The target was a DUF3060 domain-containing protein from an unclassified Mycobacterium. Its binding site spanned several strands, their adjoining loops and a helical stretch, with hydrophobic side chains lying among charged ones.

Target sequence: MNWSIPCRAVAAGAIAIAFTSAPTGLAKNGDTHVTGEGVEQTVDCNGATLLVDGTRNVVNALGTCWAISVMGSGHTVVADNVIHDITVYGSNESVFFKNGDPVVWDRGRELGMTNRVSHVGS

Starting binder, a 119-residue nanobody: EVQLVESGGGLVQPGGSLRLSCAASGFISDDDFMSWVRQAPGKGLEWVSYINDYWNLINYADSVKGRFTISRDNSKNTLYLQMNSLRAEDTASYYCARIPSDPSLPSVWGQGTLVTVSS

Co-folded model of the target and the binder:
Amino acid sequence: MNWSIPCRAVAAGAIAIAFTSAPTGLAKNGDTHVTGEGVEQTVDCNGATLLVDGTRNVVNALGTCWAISVMGSGHTVVADNVIHDITVYGSNESVFFKNGDPVVWDRGRELGMTNRVSHVGS
Amino acid sequence: EVQLVESGGGLVQPGGSLRLSCAASGFISDDDFMSWVRQAPGKGLEWVSYINDYWNLINYADSVKGRFTISRDNSKNTLYLQMNSLRAEDTASYYCARIPSDPSLPSVWGQGTLVTVSS
């Protein structure tokens, strides 16, 4: 049985409830926010912005993203199509996009951190 | 123009605690990432933590998770890093940074504050 959001929203240190550590793709003003620790998730950007946060997540971004912003550390994002920009703020991030000509901002590199954003084959 | 000034660094024994402060002058947007970044002597920069009010996000590097706590007091325009259970490997200069969500705006850094963890 699929779980309702209220059951999955419980966050208590002593409770052994099914964890919120599973990835959550939450919409906010049309944008998608993915967070977690060491999980793999597939999302559809639906023409809006994808924010990836947490640590060591692998995100497959299907469809078209307006923009991608990557925080935290150790993420891998593979995107089908990115229109406007890709901005990386964290460290040890890898972003691969198959299509599009986004402006790439490596803000982590400005702070001395190592990140990679690459256009890859379709 | 935003300026950031860190304070609270010093010498502390392993297992001790310190609280770092970062006082901002000027406007900080709720969708900016306010961050702590550290540099150990002779090493590269390491991201420590950030907070973003727009996304209701607080996150930490694995190396400090459970020991450090980031917080923000908007009435004082100040960012904090509470550091507990300090270890020798936490020895570093700690920098506060404002990283704007608008990529056309420059990142702003403080001058850093030195934390030395030594017995």

Numbering runs sequentially along each chain and follows no antibody scheme. Every structure, and every verdict on whether binding rose, fell or held steady, came from computation rather than measurement.

In the starting model, the binder's CDR1 and CDR2 loops lay around target M71 and D53, while CDR3 reached target Y89, W105 and R107. The framework added hydrophobic packing and salt bridges. Each mutant was made from, and compared with, the parent sequence, meaning the best design up to that point.

## Mutant 1: F33Y

Judged against the parent sequence, the F33Y mutant's predicted hold on the target was looser. In CDR1, F33 had rested against target M71, a hydrophobic partner that may suit a plain ring better than one bearing a hydroxyl. The mutant could not be placed reliably on the target, and F33 stayed.

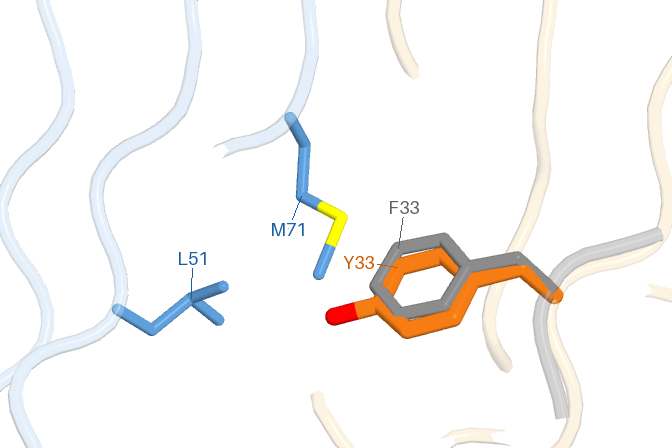
F33Y is laid onto the parent's pose, with the old side chain gray, the new one orange, and target L51 and M71 blue. Dashes in these pictures mark polar contacts in a single prediction; the text counts only contacts that most of the models share.

## Mutant 2: F33Y and L57F

With F33Y and L57F together, predicted recognition of the target was poorer. L57 in CDR2 had packed against target H33, but no dependable pose showed what a ring did there. Because F33Y was unfavorable alone, the effect of L57F remained unknown. Both were dropped.

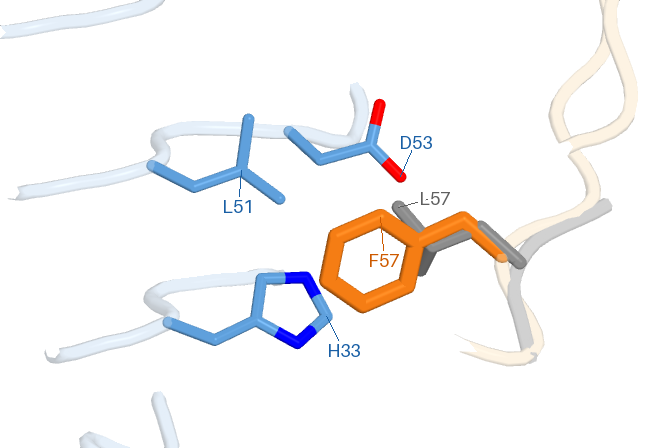
L57F is laid onto the parent's pose beside target H33, L51 and D53.

## Mutant 3: S101I and P103F

Given S101I and P103F in CDR3, the binder was expected to bind less strongly. S101 had only grazed target Y89, whereas P103 had packed against target W105 and made a backbone hydrogen bond to target R107. Losing the rigid proline may have disturbed the loop, but the new pose was uncertain and neither substitution was tested alone. Neither was kept.

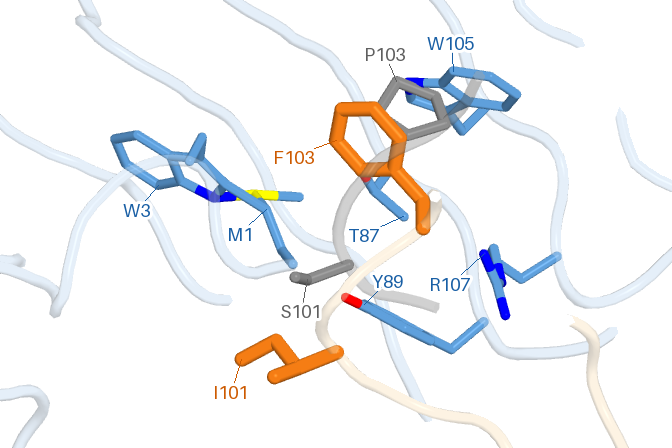
S101I and P103F appear with target residues including Y89, W105 and R107.

## Mutant 4: L57I and I99V

L57I and I99V left the binder's modelled hold about as it was. In a shifted pose, I57 kept target H33 and added D53, while the shorter V99 in CDR3 kept target Y89 but lost L111. Binder F33, Y50 and W55 also picked up contacts. Gains and losses may have cancelled, and the parent sequence was retained.

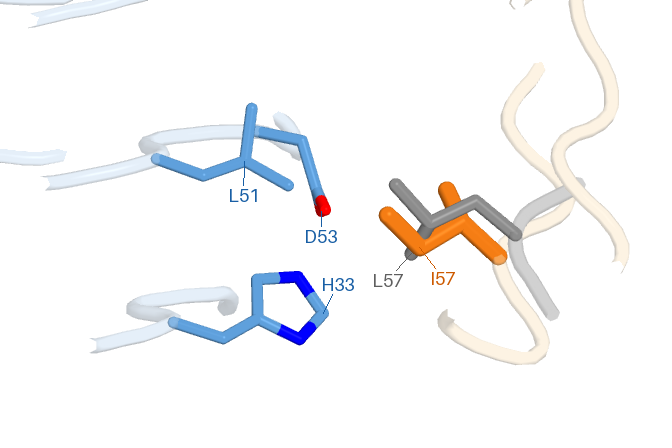
L57I is shown beside target H33, L51 and D53.

## Mutant 5: Y50F

Compared with the parent sequence, the Y50F mutant had a looser predicted grip. Y50 in CDR2 had hydrogen-bonded to target D53 and packed against target M71 and G72. Phenylalanine lacks only the hydroxyl, so the position seemed to need a polar group, although no trustworthy pose confirmed this. Y50F was discarded.

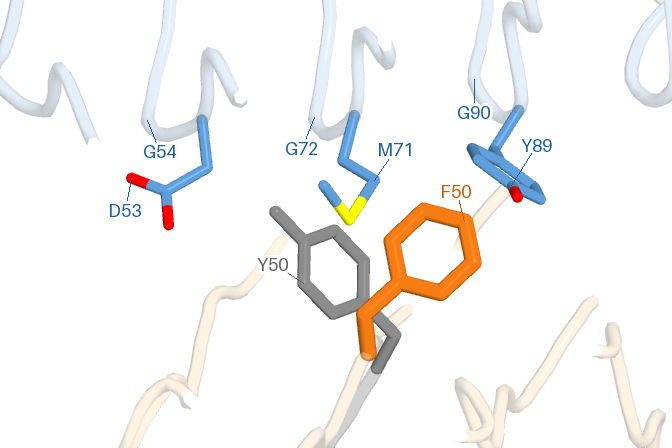
Y50F is shown among target residues including D53, M71 and G72.

## Mutant 6: S107R

In the S107R mutant, computed recognition was poorer. Binder S107 in CDR3 had hydrogen-bonded to the target's R107. A second arginine probably brought crowding and charge repulsion, though its placement was unresolved. The serine stayed.

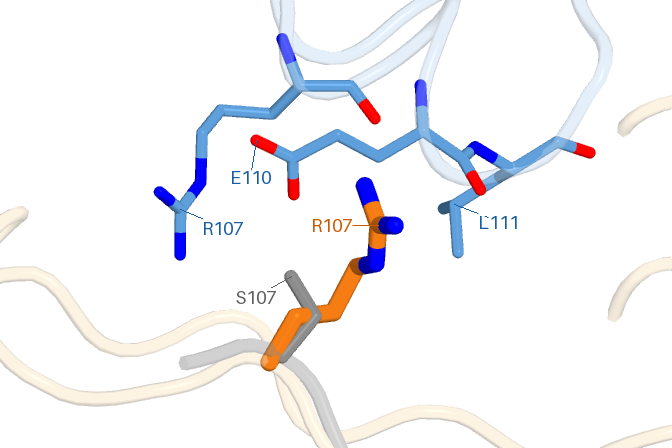
Binder S107R is laid onto the parent's pose near target R107, E110 and L111.

## Mutant 7: N59K

With N59K, the binder was predicted to bind less strongly. N59 in CDR2 had hydrogen-bonded to target D53 and lain against target G54. Lysine can pair with aspartate, but it may have been too long for this close approach. No reliable pose emerged, and N59 remained.

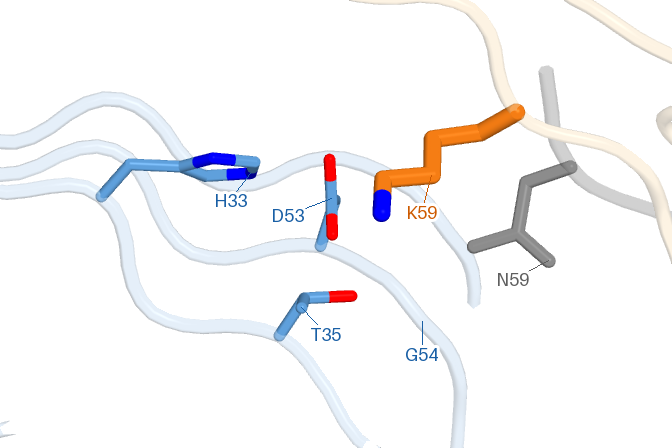
N59K appears with target H33, T35, D53 and G54.

## Mutant 8: F33L and N56S

F33L and N56S left the predicted hold essentially unchanged. L33 preserved the packing against target M71 and also reached target Y89, suggesting that an aliphatic side chain could stand in for the ring. Position 56 in CDR2 made no lasting contact in either form. The pair was not carried forward.

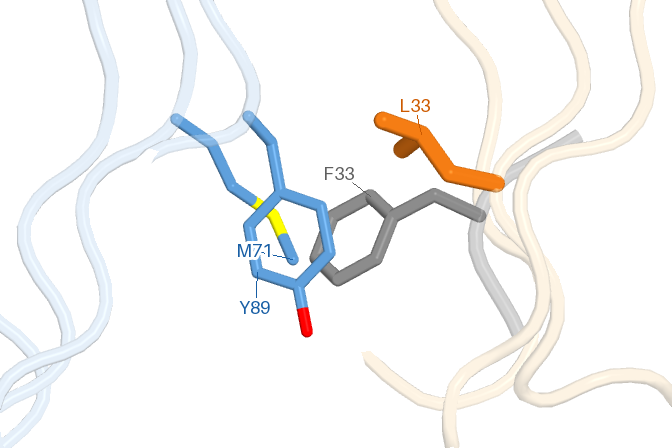
F33L is shown with target M71 and Y89.

## Mutant 9: Y50Q

Against the parent sequence, the Y50Q mutant's computed hold was firmer. Glutamine gave up the tyrosine's packing and its bond to target D53, and hydrogen-bonded instead to the backbone of target G72. Binder N59 also settled against that glycine. A slimmer, flexible polar side chain apparently suited this target loop, and Q50 entered the parent sequence.

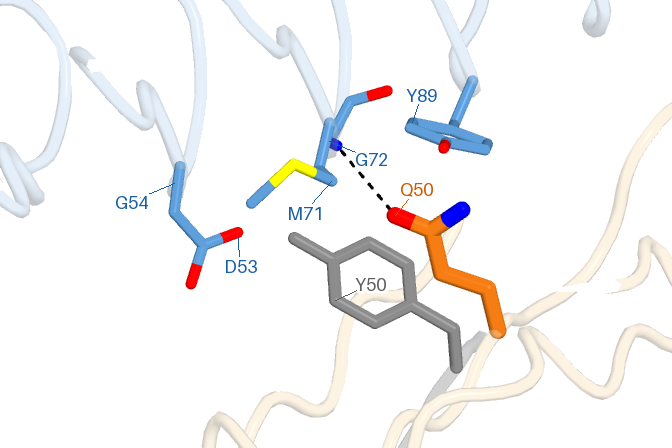
Y50Q is shown among target D53, G54, M71, G72 and Y89.

## Mutant 10: Q50Y and S104G

In the mutant carrying Q50Y and S104G, predicted recognition was poorer. Tyrosine recovered its earlier contacts and even bonded to the backbone of target G72, but the pose moved and binder N59 lost its packing there. Position 104 in CDR3 had no steady partner before or after. The result agreed with mutant 9, although added flexibility from glycine could also have mattered. Both were rejected.

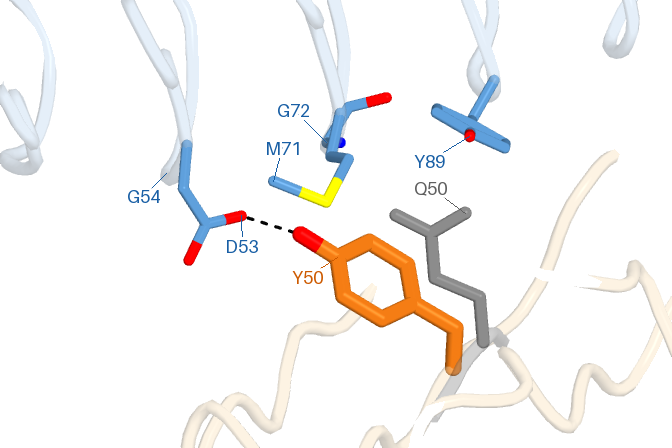
Q50Y appears with target D53, G54, M71, G72 and Y89.

## Mutant 11: F33Y

When F33Y was made in the parent sequence containing Q50, the binder was expected to bind less strongly. Either ring packed against target M71 and Y89, and binder L45 gained contact with target L111, so the contacts did not explain the loss. The cost of partly burying a hydroxyl was one possibility. F33 was kept.

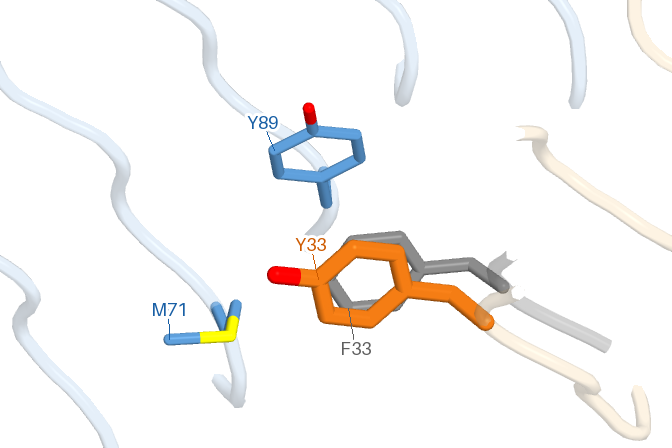
F33Y is shown beside target M71 and Y89.

## Mutant 12: L57I and I99V

L57I and I99V, now made alongside Q50, left the modelled hold tighter. Position 57 touched target D53 and M71 in both forms. V99 gave up target Y89 but kept R107 and L111, and binder W55 gained packing against target M71.

Both substitutions joined the parent sequence, and neither could be credited separately. The same pair had been neutral alongside Y50, which showed how the value of a change can depend on the rest of the interface.

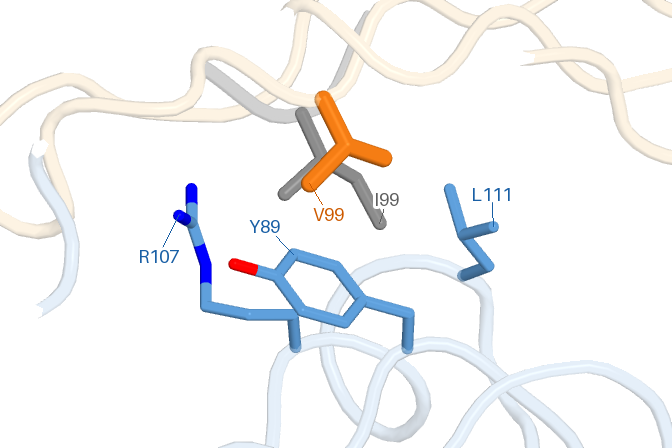
I99V appears with target Y89, R107 and L111.

## Mutant 13: V99F

Judged against the parent sequence, the V99F mutant's predicted hold was far looser. The ring kept target R107 and reached Y89 but lost L111, and the pose shifted. Binder Q50 lost a hydrogen bond to the backbone of target Y89, and binder W55 left target M71. New contacts from binder Y54 to target K28 and N29 did not compensate. The extra bulk probably pushed the binder out of register, and V99 stayed.

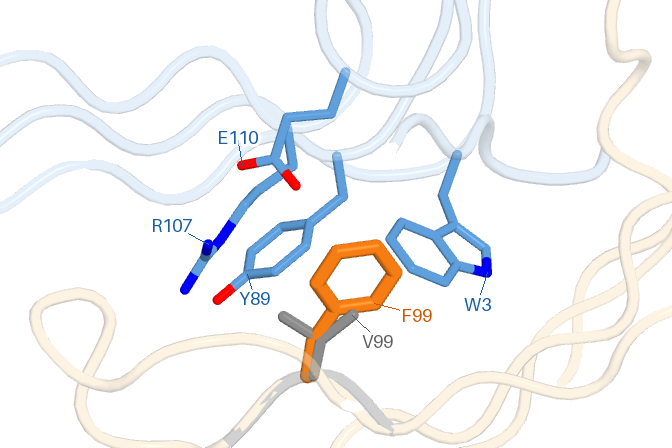
V99F is shown with target W3, Y89, R107 and E110, with the parent laid onto the mutant's pose.

## Mutant 14: Y54N

In the Y54N mutant, computed recognition was about the same. Neither residue at this CDR2 position touched the target consistently in this comparison, which probably explained the tolerance. The parent sequence kept Y54.

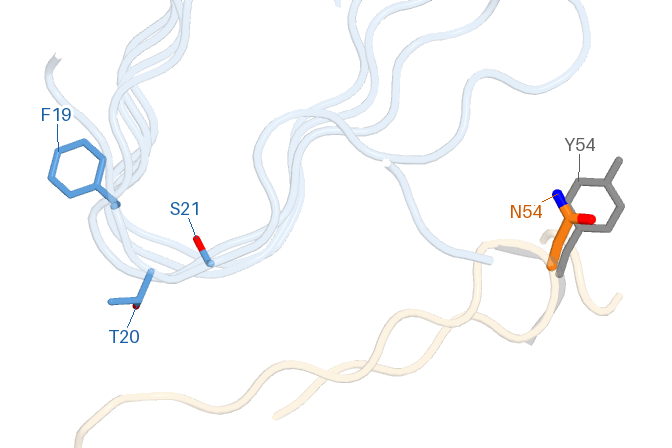
Y54N appears with target F19, T20 and S21.

## Mutant 15: S104Y

With S104Y, the binder was predicted to bind more strongly. Serine had made no stable contact, whereas tyrosine packed against target W105. The broad indole of tryptophan is a good surface for another ring, and the larger side chain seemingly supplied the reach that serine lacked. Y104 was carried forward.

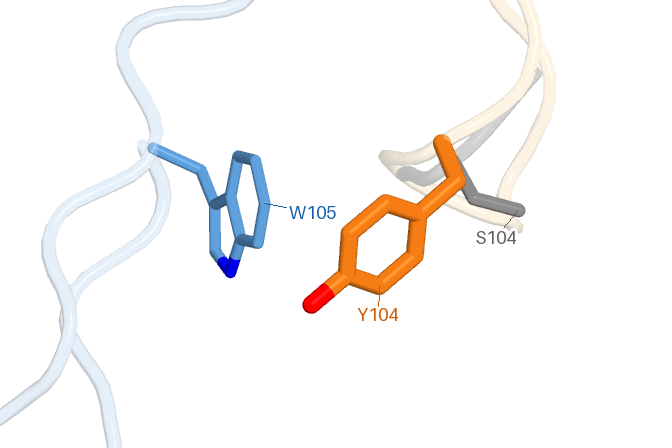
S104Y is shown beside target W105.

## Mutant 16: D102E and S107Y

D102E and S107Y left the computed hold much looser than that of the parent sequence. Position 102 in CDR3 only brushed target R107 in either form. Binder S107 had by now hydrogen-bonded to target E110 through both backbone and side chain. Tyrosine traded those bonds for bonds to target R107, and packed against target R107, E110 and L111. Losing the E110 bonds may have outweighed the broader contact, though D102E could not be excluded as a cause. Neither was kept.

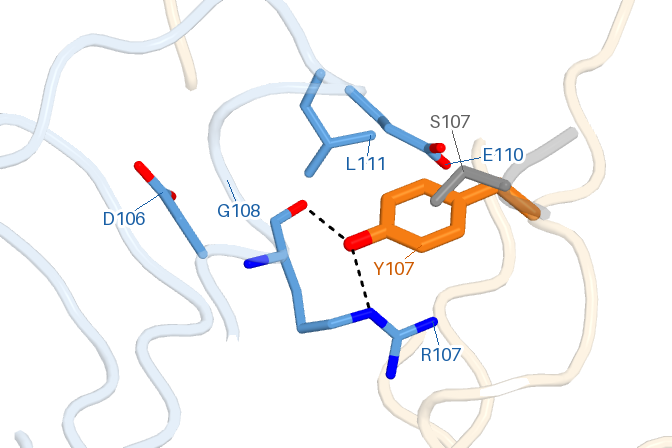
Binder S107Y appears among target residues including R107, E110 and L111.

## Mutant 17: L105E

Relative to the parent sequence, the L105E mutant's predicted grip was far looser. L105 in CDR3 had bonded to target R107 through its backbone, which glutamate could in principle also do. With no credible pose, the cause stayed uncertain, but repulsion from target D106 and E110 or a change in loop shape was plausible. L105 remained.

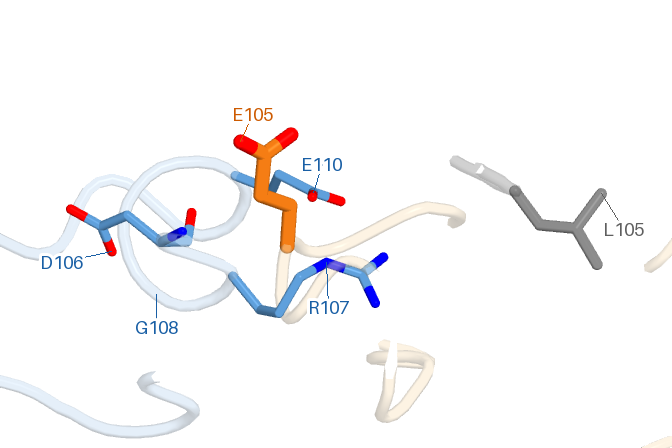
L105E is laid onto the parent's pose near target D106, R107, G108 and E110.

## The resulting design

The best design was mutant 15, which carried Y50Q, L57I, I99V and S104Y. It was predicted to bind far better than the starting nanobody, and its interface was modelled with confidence.

Final sequence: EVQLVESGGGLVQPGGSLRLSCAASGFISDDDFMSWVRQAPGKGLEWVSQINDYWNIINYADSVKGRFTISRDNSKNTLYLQMNSLRAEDTASYYCARVPSDPYLPSVWGQGTLVTVSS

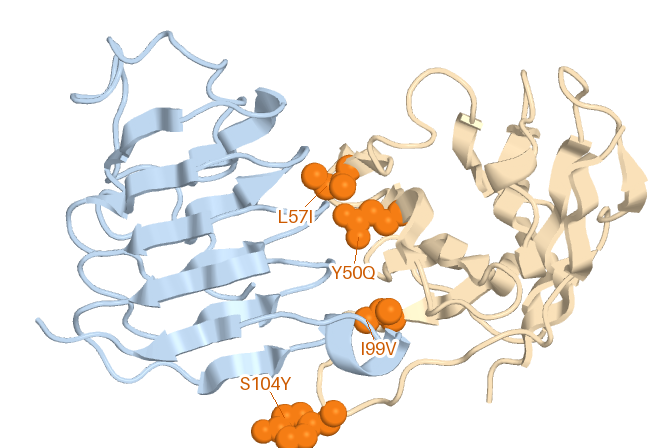
The whole final complex is shown with the target pale blue, the binder pale orange, and the side chains changed from the start as orange spheres.

The predictions favored hydrophobic side chains at binder positions 33, 55 and 57 around target M71, beside neutral hydrogen-bonding ones: Q50 for the backbone of target G72 and Y89, and N59 for target D53 and G54. In CDR3 they favored a compact V99, tested only together with I57, against target R107 and L111, and P103 with an aromatic Y104 against target W105. A small polar S107 engaged target E110, while the backbones of binder P100 and L105 bonded to target R107.

The framework was never varied, but it carried part of the modelled interface. Binder V37 and W109 covered target L111, binder W47 lay against target G72, S73, S91 and M113, and binder D62 and K65 formed salt bridges with target R56 and E37, respectively.

On the binder, the predictions argued against tyrosine at 33, an aromatic ring at 50 or 99, and long charged side chains such as lysine at 59, glutamate at 105 or arginine at 107. They favored added bulk where it reached target W105 from a previously unused position, and smaller side chains at 50 and 99, where the two proteins already met.